# Mutating an antibody Fv against a ParE toxin

The target is the ParE toxin of the parDE type II toxin-antitoxin system of Flavobacterium nitrogenifigens.

Target sequence: MNYKIIVSPIALTNIEEALEYYILKVSKKVALDFLNDYKKVYKALQINPFYQFHDTNYRYLPFKKFPYVAFFIVDELSKTVFLNAIFHTSQNPEKYPVR

Starting Fv: VH: EVQLVQSGAEVKKPGESLRISCKGSGYTFTKYNIEWVRQMPGKGLEWMGDIRTRDSDTNYSPSFQGHVTISADKSISTAYLQWSSLKASDTAMYYCARSRGRLFSYFDYWGQGTLVTVSS VL: DIVMTQTPLSLPVTPGEPASISCKSSQSLSYGPDDPAGLTWYLQKPGQSPQLLIYWGEFLASGVPDRFSGSGSGTDFTLKISRVEAEDVGVYYCQNGGTELPTFGQGTKLEIK

Co-folded model of the target and the binder:
């Protein structure tokens, strides 16, 4: 039994910007490793999304290998995860989603 | 809302020039590439080339290198596909599409298409 | 150029039944067995522009029903529809996005029989 993942335009842009960064500044292989780390986060959210809350409404899940954190909301009634943002851990906390 | 709006259908004769357009709206034009795709009548999709709109760097399919010119005017969020001398074999539907980059790319929004008919 | 080969080219399906489309690349689109592939799937419905279904091998585009799934790695990739519906008719294309020179498969026409 899996949760449906809806990736926001903001979250997809965050991932694409990280990919661009790693392709340009590091290597194609490191960019692929980042995508694989994202894939692991995505699969984890599909299986069991009830991770720790960041605030009242947003939960978070750190990436395993890369310094990024996924922020999301779980709707249990529809069995849906709304993946709202993916931020680098050094980014200003005021940019994190709040409700 | 992201939109790619292409110029209207064209009926041309062999040897004539043509430029068709693709105008992007609802997003930052210079953050995305514009891709051009040909679909000949009854046939599949063929990638023709792209332009990185930030600096107008172009990349062409070997099959189309030298046959078409891709350009953009970022001041009006518009990309162009151009022929200097059309051939009957250029009769096709031409789509523009948007991508974030050239590696791991996927085309998330597509224009409505521009039908080009080249006949005597 | 990376050649993308789709099978079958024509796929008649009874509504409610599963469908599977294969796409093979002439070179690997993955760097390792678990890496996401630079593979994309599109659907072109009759009289419409192509639309994105699956990106990075397995991720559903916004608004795409979860009866669609993508899988595979290396040179072998599969699009699956768990239960075909009437609105799924059209031509499915795979695309190489693993190089700076994207190439499409020939297309698979899915029809309701």
């Amino acid at each position: 039994m899996n949760y449906k993942i809806i990736v926001s335009p903001i979250a997809l842009t965050n991932i694409e910007e990280a990919l661009e960064y790693y392709i340009l500044k590091v290597s194609k292989k490191v960019a692929l490793d980042f995508l694989n780390d994202y894939k692991k986060v995505y699969k984890a959210l599909q299986i069991n999304p009830f991770y720790q809350f960041h605030d009242t409404n947003y939960r978070y899940l750190p990436f395993k290998k890369f310094p990024y954190v996924a922020f999301f909301i779980v709707d249990e009634l529809s069995k849906t995860v709304f993946l709202n943002a993916i931020f680098h851990t050094s980014q200003n906390p005021e940019k994190y989603p709040v409700r | 809302e992201v939109q790619l709006v292409q110029s209207g259908a064209e009926v041309k004769k062999p040897g004539e020039s043509l430029r068709i357009s693709c105008k992007g709206s609802g997003y930052t034009f210079t953050k995305y590439n514009i891709e051009w795709v040909r679909q000949m009548p009854g046939k599949g999709l063929e990638w023709m080339g792209d332009i990185r709109t930030r600096d107008s760097d172009t990349n062409y399919s070997p099959s189309f290198q030298g046959h078409v010119t891709i350009s953009a005017d970022k001041s009006i969020s518009t990309a162009y596909l151009q022929w200097s001398s059309l051939k009957a074999s250029d009769t096709a539907m031409y789509y523009c599409a948007r991508s974030r980059g050239r590696l791991f790319s996927y085309f998330d929004y597509w224009g409505q298409g521009t039908l080009v008919t080249v006949s005597s | 150029d990376i050649v993308m080969t789709q099978t079958p080219l024509s796929l008649p399906v009874t509504p409610g039944e599963p469908a599977s489309i294969s796409c093979k690349s002439s070179q690997s689109l993955s760097y390792g067995p678990d890496d996401p592939a630079g593979l994309t799937w599109y659907l072109q419905k009759p009289g419409q522009s192509p639309q994105l279904l699956i990106y990075w091998g397995e991720f559903l585009a916004s608004g795409v029903p979860d009866r669609f799934s993508g899988s595979g790695s290396g040179t072998d990739f599969t699009l699956k529809i768990s239960r075909v519906e009437a609105e799924d008719v059209g031509v499915y294309y795979c695309q190489n996005g693993g190089t700076e020179l994207p190439t499409f498969g020939q297309g698979t026409k899915l029809e309701i029989k």

The site is helical. A hydrophobic strip (L12, I15, L19, I23, L32, L35, Y38) runs between acidic E16 and E20 and basic K39 and K43, with K28 at one end. Antibody residues are marked HC (heavy chain) or LC (light chain) and numbered sequentially along each chain; unmarked residues belong to the target.

Every structure and binding outcome here is computed, not measured. Each round mutates the parent, the best design so far.

## Round 1: HC L103Y and LC D35L

HC L103, in CDR-H3, rests against I23 and K28, while LC D35, in CDR-L1, lies near the like-charged D33. The calculation strongly disfavors the pair and finds no reliable binding geometry. Tyrosine may be too bulky, or leucine unsuited to polar surroundings.

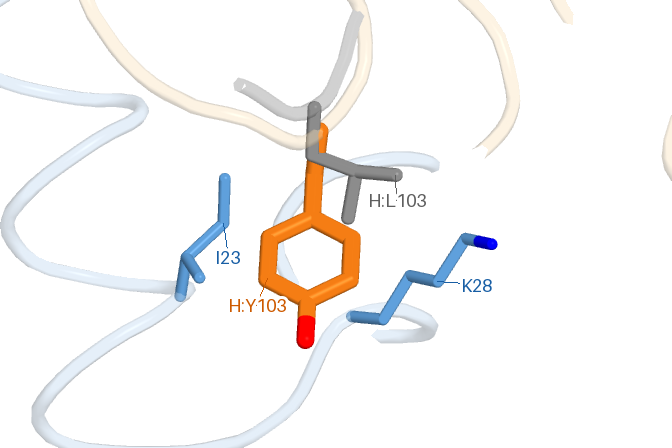
HC L103Y beside I23 and K28, with the old side chain gray, the new one orange and target residues blue. In every panel, a dashed line is a polar contact in that particular model; some don't hold up in repeat predictions, and the text doesn't count them.

## Round 2: HC Y32F and HC F104W

HC Y32, in CDR-H1, grazes T13 and E16; HC F104, in CDR-H3, contacts I23, K28, L32 and L35. These mutations are expected to hurt. HC F32 has no stable contact and HC W104 keeps only L32. Either loss could outweigh the new contacts elsewhere, including a salt bridge from HC R100 to E17.

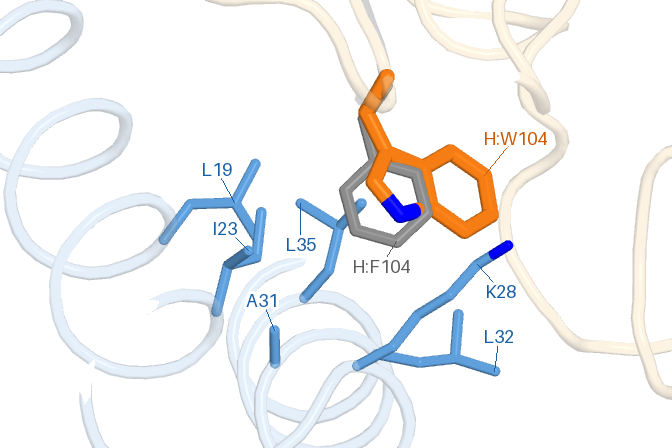
HC F104W among L19, I23, K28, A31, L32 and L35.

## Round 3: LC F59Q

LC F59, in CDR-L2, lies against Y38, K39 and Y42. Glutamine is heavily disfavored by the calculation, leaving the pose uncertain. The flat ring probably covers the tyrosines and the lysine's hydrocarbon stem as a flexible amide cannot.

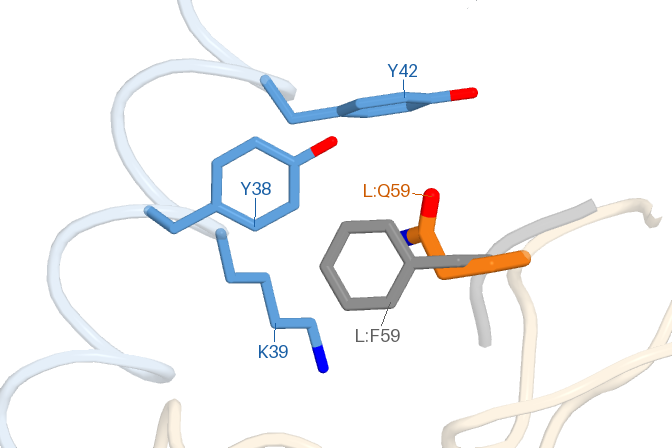
LC F59Q beside Y38, K39 and Y42.

## Round 4: HC R100G and LC E58D

HC R100, in CDR-H3, touches E16 and forms a salt bridge with E20. LC E58, in CDR-L2, pairs with K39 and K43. Changing both is expected to hurt badly, and no dependable complex emerges. Glycine removes a charge and aspartate shortens the reach of another, so both sides of the site may suffer.

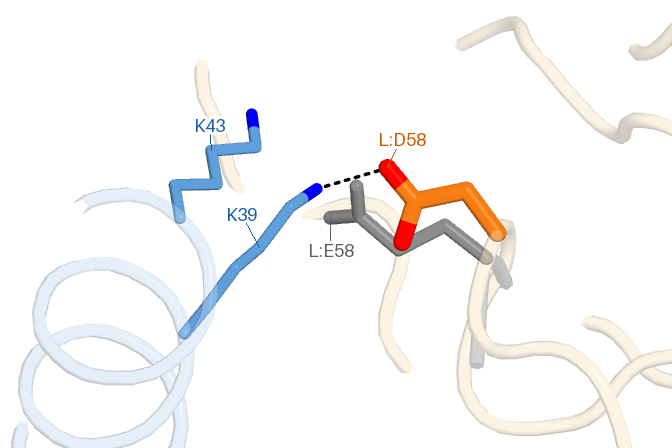
LC E58D near K39 and K43.

## Round 5: HC R100T and HC Y106P

Alongside the HC R100 bridge to E20, HC Y106 hydrogen-bonds to E16. The calculation strongly disfavors replacing them and cannot place the antibody with confidence. Both acids lose these partners, and proline may also distort CDR-H3.

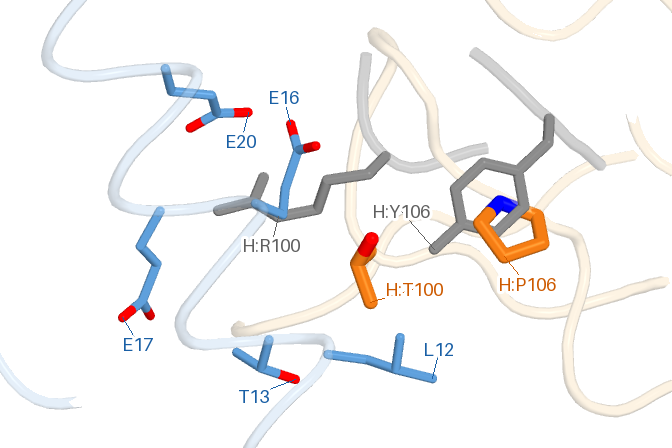
HC R100T and HC Y106P with L12, T13, E16, E17 and E20.

## Round 6: HC F104Q

The HC F104 ring spans I23, K28, L32 and L35. With glutamine, predicted binding is about unchanged. Only the L32 contact survives, so the ring seems less important than its many neighbors suggest.

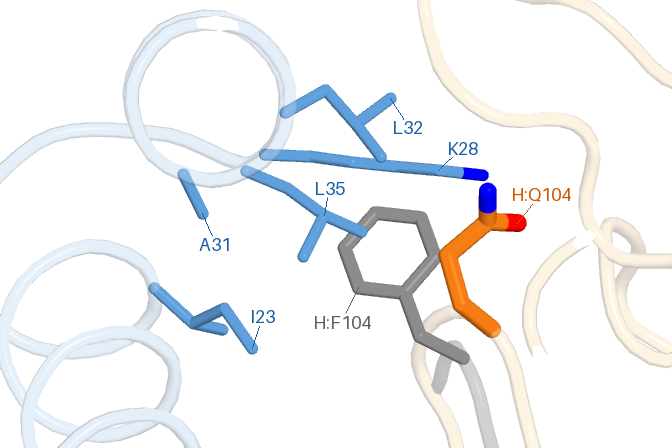
HC F104Q among I23, K28, A31, L32 and L35.

## Round 7: HC L103G and LC D35E

HC L103 contacts I23 and K28, and LC D35 sits near D33. The pair is essentially neutral in the calculation. Glycine only brushes K28, and glutamate remains close to D33. Unless the effects cancel, the leucine is dispensable, suggesting that round 1 reflects more than its removal.

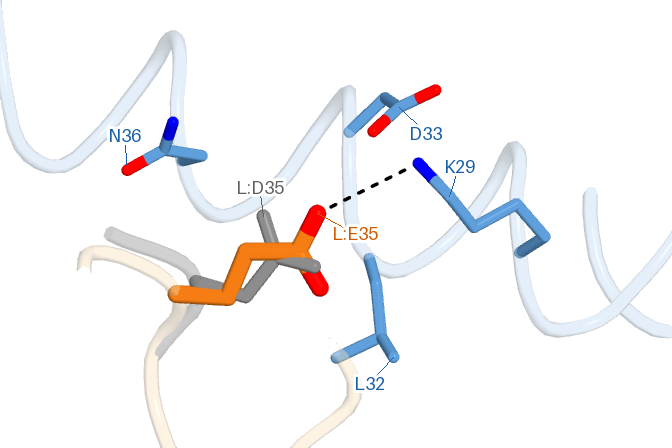
LC D35E near K29, L32, D33 and N36.

## Round 8: LC D35Q and LC W56M

LC D35 neighbors D33, while LC W56, in CDR-L2, covers L12, I15, L19 and L35. A large penalty is predicted, with no trustworthy pose. Methionine plausibly cannot fill the space of the broad indole, although the lost LC D35 charge may also matter.

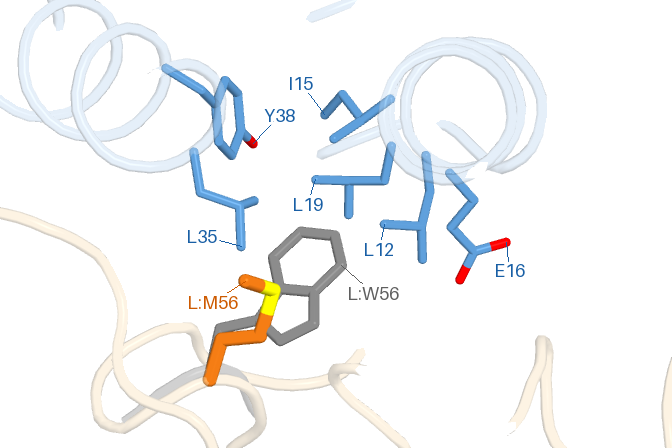
LC W56M, overlaid on the parent's pose, with L12, I15, E16, L19, L35 and Y38.

## Round 9: HC D108Q

HC D108, in CDR-H3, has no lasting target contact. Glutamine is favored by the calculation, and this variant becomes the parent. The new side chain lightly touches L12 and E16. Such faint contacts explain little; removing a negative charge near E16 may be the real benefit.

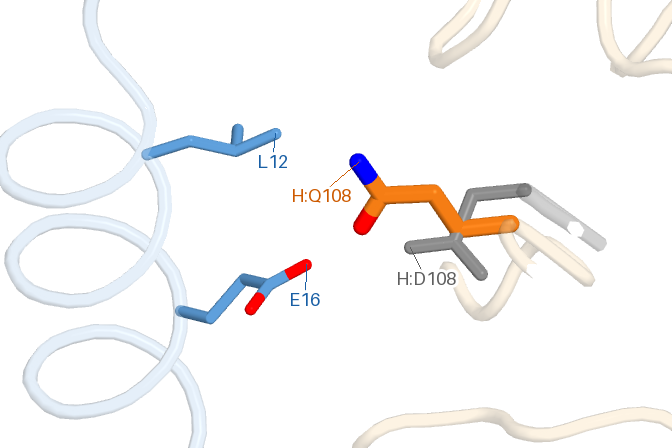
HC D108Q near L12 and E16.

## Round 10: HC Y32L

HC Y32 just reaches T13 and E16. Leucine is expected to hurt. It makes no persistent contact, and HC R100 switches its salt bridge from E20 to E16. The tyrosine may help position CDR-H3, a role that could also bear on round 2.

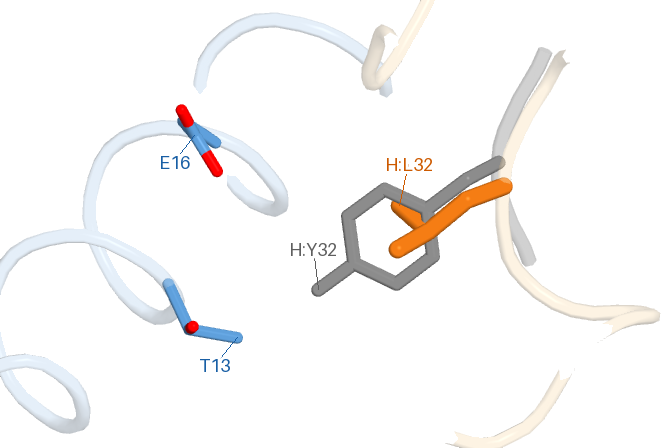
HC Y32L near T13 and E16.

## Round 11: HC F104I and LC E58P

In this parent, HC F104 touches L19 and L32, and LC E58 still bridges K39 and K43. The combination is sharply disfavored by the calculation. Isoleucine contacts L32 and L35, but proline only skims K39, and LC P36 loses L35 and N36. Since HC position 104 tolerates glutamine, the lost salt bridges and altered CDR-L2 backbone are likelier causes, though unproven.

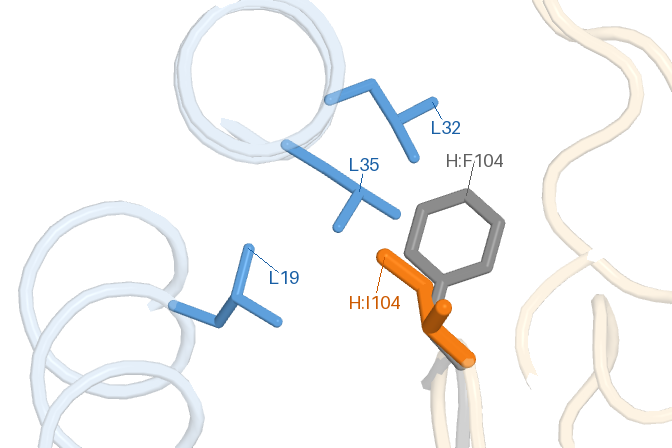
HC F104I beside L19, L32 and L35.

## Round 12: HC G101V and LC E100D

Neither HC G101, in CDR-H3, nor LC E100, in CDR-L3, holds a stable target contact. Together the mutations are expected to help, and both carry forward. Valine now nestles against E20 and I23, while aspartate still makes no steady contact. Added packing is the plausible explanation, but neither mutation is tested alone.

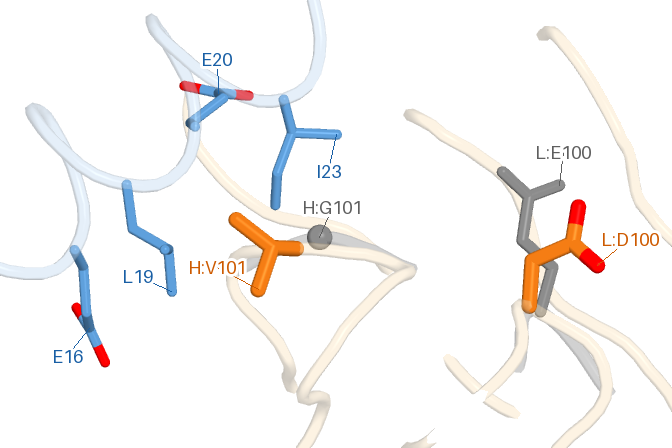
HC G101V, made together with LC E100D, with target E16, L19, E20 and I23.

## Round 13: HC R100K and LC Y31P

HC R100 lies along E16 and E17 and bridges to E20. LC Y31, in CDR-L1, hydrogen-bonds to K28 and touches K28 and L32. The calculation favors the pair, making it the new parent. Lysine keeps the arginine's contacts and also packs against E20; proline retains only L32. Proline might stiffen CDR-L1 in a useful shape, which contacts alone cannot show.

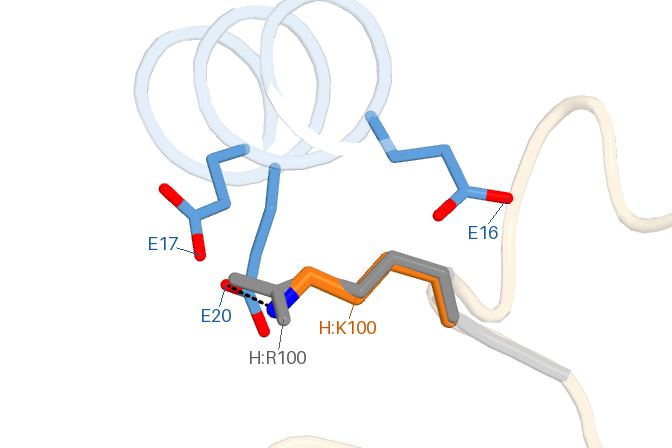
HC R100K beside E16, E17 and E20.

## Round 14: HC K100R

HC K100 contacts E16, E17 and E20. Restoring arginine makes little predicted difference, so lysine stays. The E20 salt bridge persists, suggesting that either cation serves and that LC Y31P supplies most of the gain in round 13.

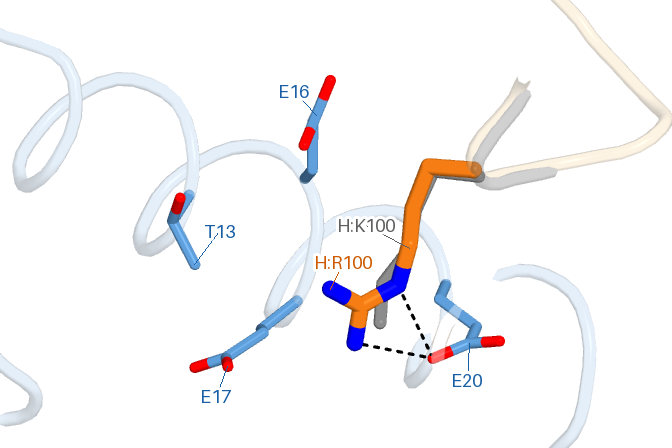
HC K100R with T13, E16, E17 and E20.

## Round 15: HC Y106V

HC Y106 hydrogen-bonds to E16. Valine is disfavored by the calculation. It scarcely reaches E16, and LC G98 loses its backbone hydrogen bond to K28, despite new packing elsewhere. The tyrosine's length and hydroxyl probably both matter.

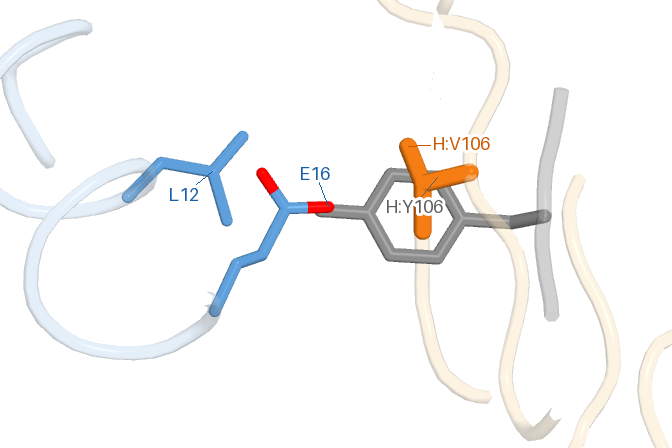
HC Y106V near L12 and E16.

## The resulting design

The best design comes from round 13 and carries HC R100K, G101V and D108Q with LC Y31P and E100D. Its interface is confidently modelled, and its predicted binding is far better than that of the starting Fv.

Final Fv: VH: EVQLVQSGAEVKKPGESLRISCKGSGYTFTKYNIEWVRQMPGKGLEWMGDIRTRDSDTNYSPSFQGHVTISADKSISTAYLQWSSLKASDTAMYYCARSKVRLFSYFQYWGQGTLVTVSS VL: DIVMTQTPLSLPVTPGEPASISCKSSQSLSPGPDDPAGLTWYLQKPGQSPQLLIYWGEFLASGVPDRFSGSGSGTDFTLKISRVEAEDVGVYYCQNGGTDLPTFGQGTKLEIK

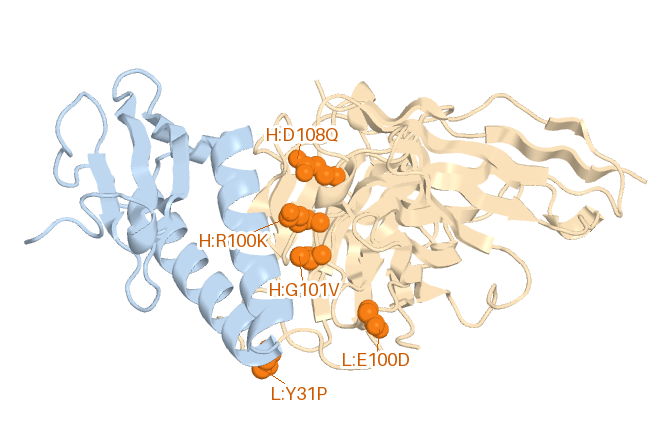
The final complex, target pale blue and antibody pale orange, with side chains that differ from the start as orange spheres.

## What this target wants

The predictions favor aromatic cover for the hydrophobic surface: LC F59 against Y38, K39 and Y42, and probably LC W56 over I15, L19 and L35. Around it they favor complementary charges, with lysine or arginine at HC 100 for E20 and glutamate at LC 58 for K39 and K43. The evidence for LC W56 and these charges comes from paired mutations. In the final model, HC K31 and HC R54 also pair with E17 and E20.

Near E16, the calculation prefers tyrosine at HC 106 and HC 32, and neutral glutamine over aspartate at HC 108. Valine at HC 101 and proline at LC 31 appear useful against I23 and L32, respectively, while HC 103 and HC 104 tolerate some smaller residues. The predictions argue against trimming the CDR-L2 aromatics, breaking the flanking salt bridges or placing an acid beside E16.